User: Which surface of the target does this binder cover? The target is a HyaD/HybD family hydrogenase maturation endopeptidase from Pseudomonadota, and the design is an 84-residue minibinder.

Target: MRTVILGIGNTILSDEGVGVFAAEALQKAYELPQGVEVIDGGTAGMELLDPLTDVDLLLVLDAVKAKRTPGELVVLAGKEVPVFFRAKLSPHQVSICDVLASLEFAGTPPKDIVLIGVEPESFELGLELTPRIAAAVPDMVARAHAELAQRGIKLVAKAP

Starting binder: PSKVDRFLEKLIDLMLELAEKHGNFDIFVKGRGAILLFAYEIRKSGYANVEERLEAFLKFLERFLKSFAPEVAEEYREYLEKVR

Model: It covers a largely helical patch, where the target's nonpolar M46, L49, F105 and A106 lie among the charged D50, R86 and D98, along with a loop running through L89 and S90. The binder lays helix 2 across this patch, while helix 3 meets target F105. All structures and effects described here come from computational prediction, not measurement.

User: What do L37F and F64Y do in the first round?

Model: Computed binding goes up sharply, and both are carried forward. On binder helix 2, F37 keeps the leucine's contacts with target L49, F105 and A106 and also reaches S102. On helix 3, Y64 rests against target F105 as the phenylalanine did. Binder E41 now lies near the like-charged target D50. The ring at 37 may fill its site better, but neither change can be credited alone.

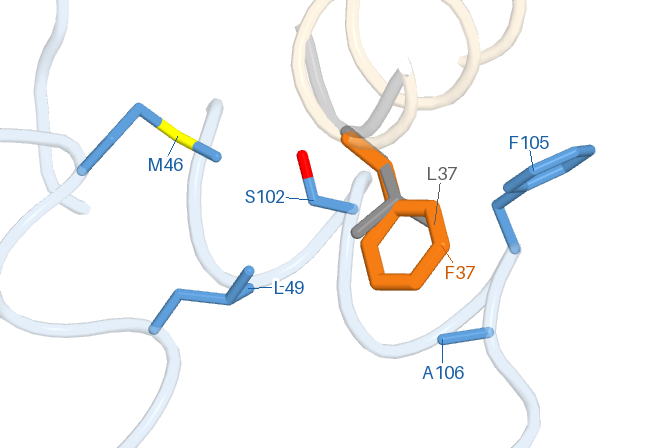
L37F beside target L49, S102, F105 and A106, with the old side chain gray, the new one orange and target residues blue. In every panel, a dashed line is a polar contact in that particular model; the description keeps to bonds found in a majority of the models.

User: Building on that, what about R32M?

Model: It is predicted to be very damaging. Binder R32, on helix 2, forms a salt bridge with target D98 and a hydrogen bond to the backbone of S90. Methionine can supply neither, which may be why the variant cannot be placed reliably on the target.

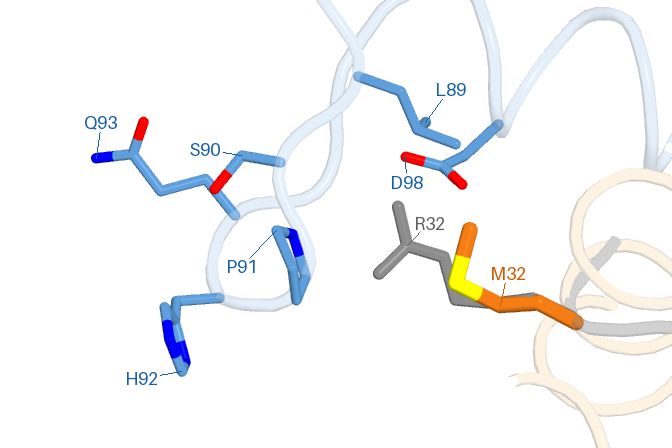
R32M laid onto the earlier design's pose, near target S90 and D98.

User: And D26P with K44R?

Model: The pair brings a large predicted loss. Both sit on helix 2. R44 preserves the lysine's salt bridge to target D50, but P26 gives up the aspartate's bridge to target R86, and binder Y40 loses its hold on D50. Proline could also disturb the helix, so it is the likelier culprit, though the changes are not separated.

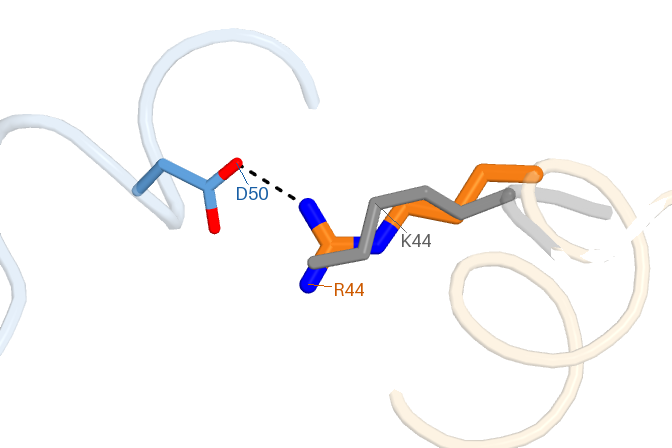
K44R beside target D50.

User: How do F28Y and F37M fare together?

Model: They are predicted to be neutral, so the best design so far stands. Y28, on helix 2, touches target L89 as F28 did, and M37 reaches the same target residues as F37. Binder R32 gains a hydrogen bond to the target's Q93 backbone, while binder Y40 and E41 ease away from target D50. Either both changes matter little or their effects cancel.

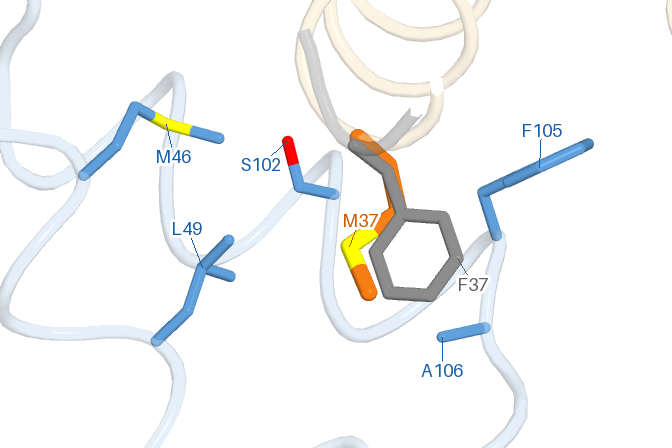
F37M among target L49, S102, F105 and A106.

User: What happens with Y64L?

Model: Computed binding goes down steeply. The tyrosine lay against target F105, and with leucine the binder's position becomes uncertain. Leucine is nonpolar but lacks a broad, flat ring, which suggests that contact between aromatic rings matters here.

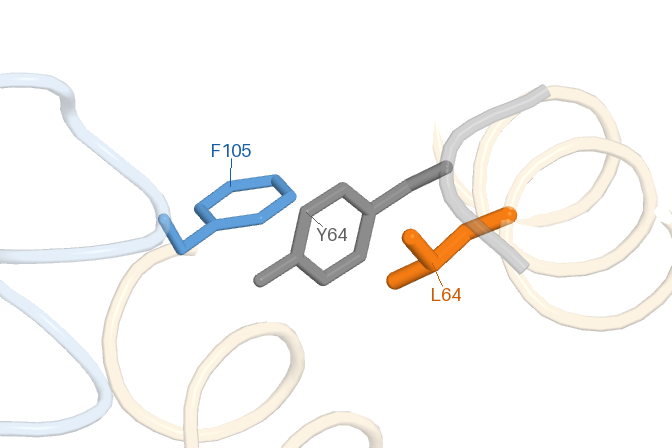
Y64L beside target F105.

User: What about F25E plus R32N?

Model: This round is predicted to be strongly deleterious. Binder F25, on helix 2, leans on target R86 and L89, whereas E25 touches only R86. N32 hydrogen-bonds to target D98, but the salt bridge and the bond to the S90 backbone are gone. Binder Y40 also stops nestling against target D50. Both changes remove contacts with the target loop, so either could be responsible.

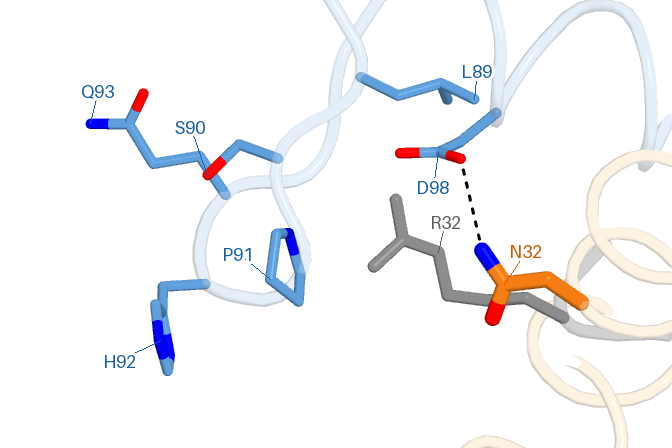
R32N near target D98 and the loop from L89 to Q93.

User: And F25G with F37V?

Model: The predicted loss is large, and no dependable arrangement of the complex emerges. Glycine removes the ring that met target R86 and L89, and valine offers far less bulk toward target L49, S102, F105 and A106. Neither residue favors a helix, so both packing and folding may suffer.

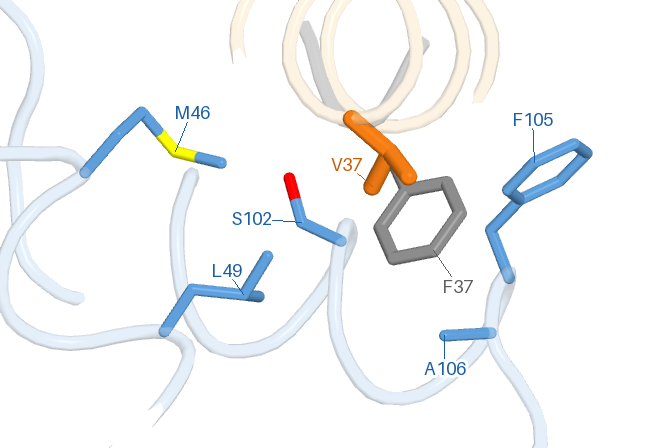
F37V facing target L49, S102, F105 and A106.

User: What does F37R do alone?

Model: It is predicted to be very harmful. The variant's contacts are too uncertain to read, but the phenylalanine occupied a mostly nonpolar site by target L49, F105 and A106. Burying a charge there is probably costly.

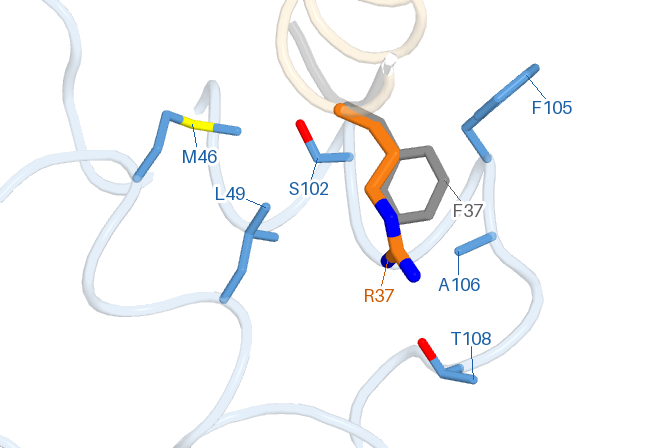
F37R among target L49, S102, F105 and A106.

User: Suppose R32M is combined with F57M?

Model: Computed binding falls a long way, and the binder has no well-defined placement. The changes remove the arginine that held target S90 and D98, and a helix 3 ring that touched target F105. R32M alone already gives a large predicted loss, so this says little about M57.

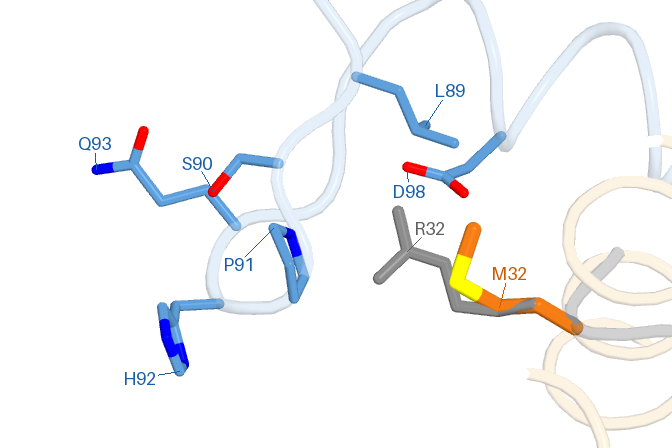
R32M, with the variant laid onto the earlier design's pose, beside target S90 and D98.

User: How does L36M compare with the best design so far?

Model: It is a predicted loss. On helix 2, both side chains contact target M46 and D98, so the contacts do not explain it. Branched leucine may simply fit more snugly than flexible methionine.

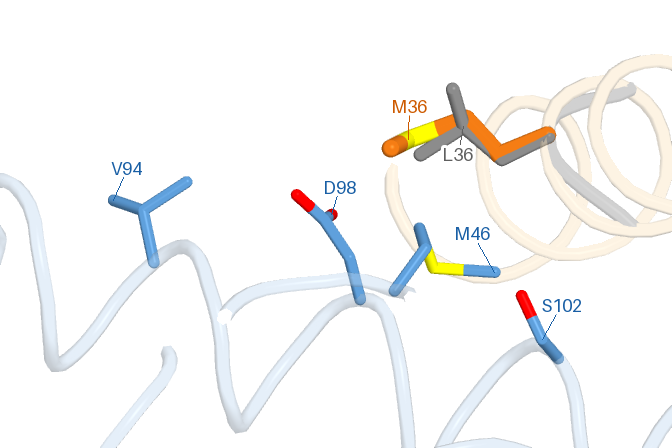
L36M near target M46 and D98.

User: And Y40Q?

Model: That change is predicted to be highly damaging. Binder Y40, on helix 2, lies across target M46, L49 and D50 and hydrogen-bonds to D50. Glutamine still meets M46 and L49 but loses D50 altogether. Tyrosine seems to suit this mixed surface because its ring covers the nonpolar part while its hydroxyl reaches the acid.

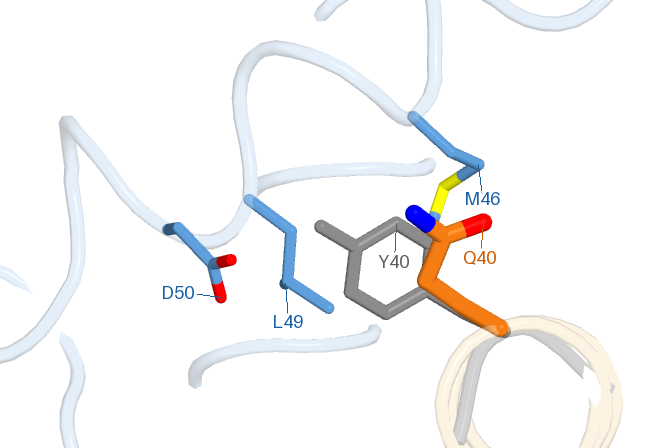
Y40Q beside target M46, L49 and D50.

User: What about F28Y by itself?

Model: It is predicted to be beneficial, and it joins L37F and F64Y in the best design so far. The ring still rests on target L89, while binder R32 gains a hydrogen bond to the target's Q93 backbone and closer packing against D98. The benefit may therefore be indirect, through a better-seated arginine. It also suggests that F37M offset this gain when the two were paired.

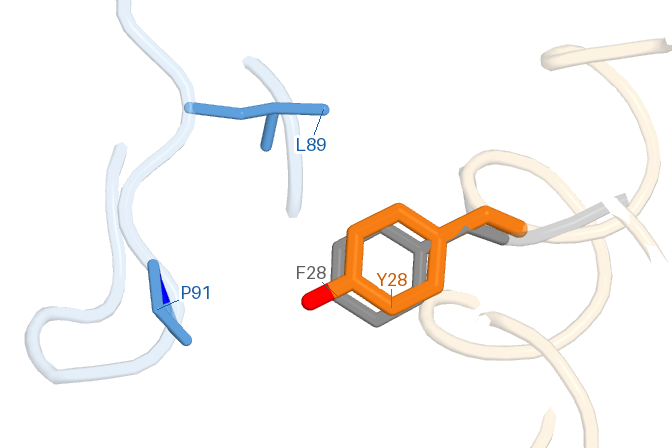
F28Y beside target L89 and P91.

User: From that design, what does Y64I do?

Model: Computed binding goes down sharply. Isoleucine still touches target F105, as tyrosine did, while binder F25 loses contact with target R86. Taken with Y64L, this suggests that an aliphatic side chain cannot replace the ring at 64.

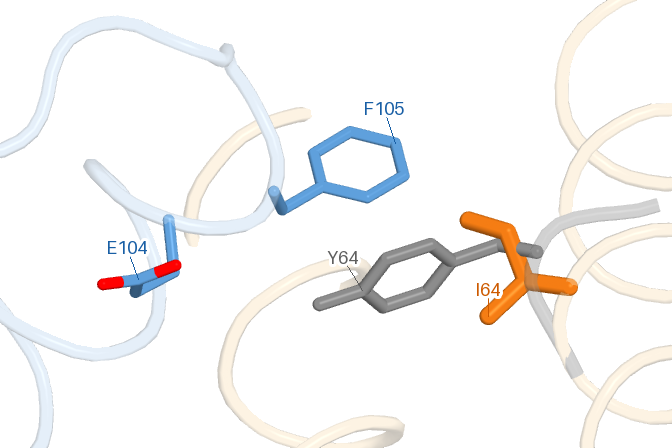
Y64I near target E104 and F105.

User: And F60W?

Model: The change is predicted to be tolerated, with no clear gain, and is not kept. On helix 3, tryptophan takes over the phenylalanine's contact with target F105, although binder R32 sits less closely against target D98. There appears to be room for a larger ring.

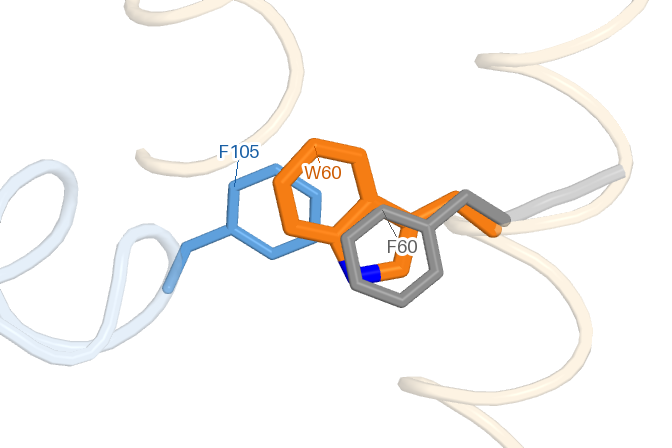
F60W beside target F105.

User: What comes of L36R with F60P?

Model: Together they are predicted to be harmful. R36 keeps the leucine's contacts with target M46 and D98 and adds a salt bridge to D98, and binder K30 pairs with target E104. However, P60 only grazes target F105, binder F25 and Y28 leave target L89, and binder R32 loses its bond to target S90. The new charge pairs apparently cannot offset these losses. Proline may distort helix 3, but its share is not isolated.

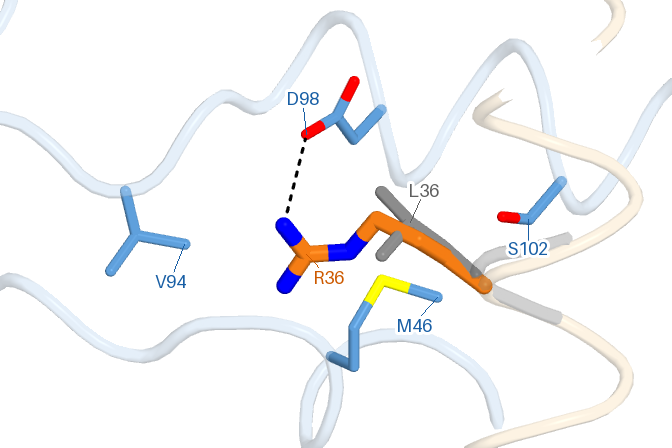
L36R near target M46 and D98.

User: How does R32H fare?

Model: It gives a large predicted loss and leaves the binding geometry unresolved. Histidine is shorter and mostly uncharged, so it probably cannot link target D98 with the S90 and Q93 backbone as arginine does.

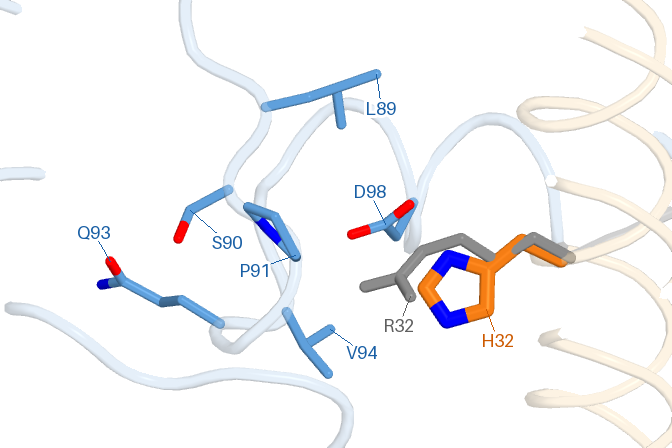
R32H beside target S90, Q93 and D98.

User: What about F57I?

Model: Computed binding goes down. Unlike the phenylalanine, I57 makes no consistent contact with the target. Binder F38 now meets target F105, and binder E41 no longer crowds target D50, but these shifts seem not to make up for the missing ring against F105.

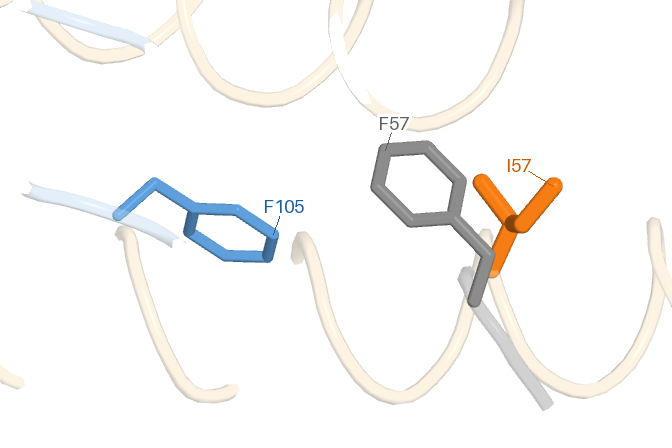
F57I near target F105.

User: And R32I?

Model: It is predicted to be severely deleterious, with no trustworthy placement of the binder. Isoleucine's nonpolar side chain can neither pair with target D98 nor hydrogen-bond to the S90 and Q93 backbone. Like the other replacements, it points to a need for both reach and positive charge.

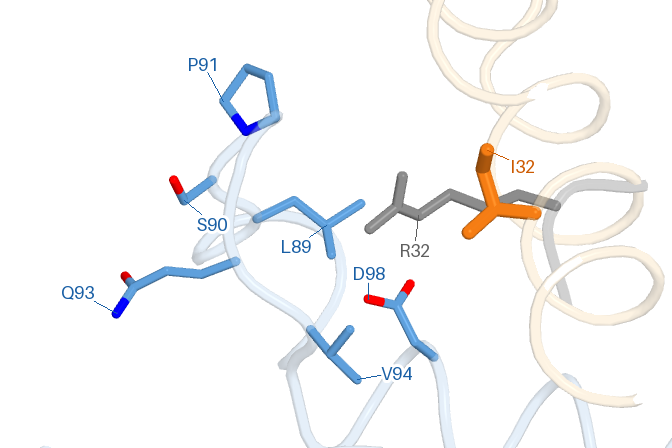
R32I beside target S90, Q93 and D98.

User: Which design ranks best overall?

Model: The one carrying F28Y, L37F and F64Y, which has a confidently modelled interface and a large predicted gain over the start.

Its sequence: PSKVDRFLEKLIDLMLELAEKHGNFDIYVKGRGAILFFAYEIRKSGYANVEERLEAFLKFLERYLKSFAPEVAEEYREYLEKVR

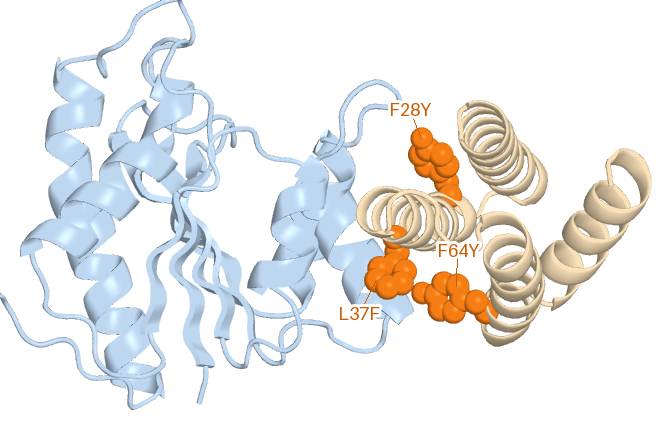
The whole final complex, with the target pale blue, the binder pale orange and the side chains changed by F28Y, L37F and F64Y as orange spheres.

User: What does this target want from a binder?

Model: The predictions favor a helix that combines polar anchors with aromatic packing. On the binder, that means arginine at 32 for target D98 and the loop backbone, tyrosine at 40 for target M46, L49 and D50, and leucine at 36. They favor phenylalanine at 37 in the nonpolar site, tyrosine at 28 by target L89, and aromatic rings at 57, 60 and 64 around target F105. Binder F25 and the salt bridges from D26 and K44 also look worth keeping, though they are changed only in pairs.

The predictions argue against replacing R32, putting a positive charge at 37, shortening Y40, or trading the rings at 57 and 64 for aliphatic side chains. Less certainly, they also disfavor introducing proline or glycine into the contacting helices.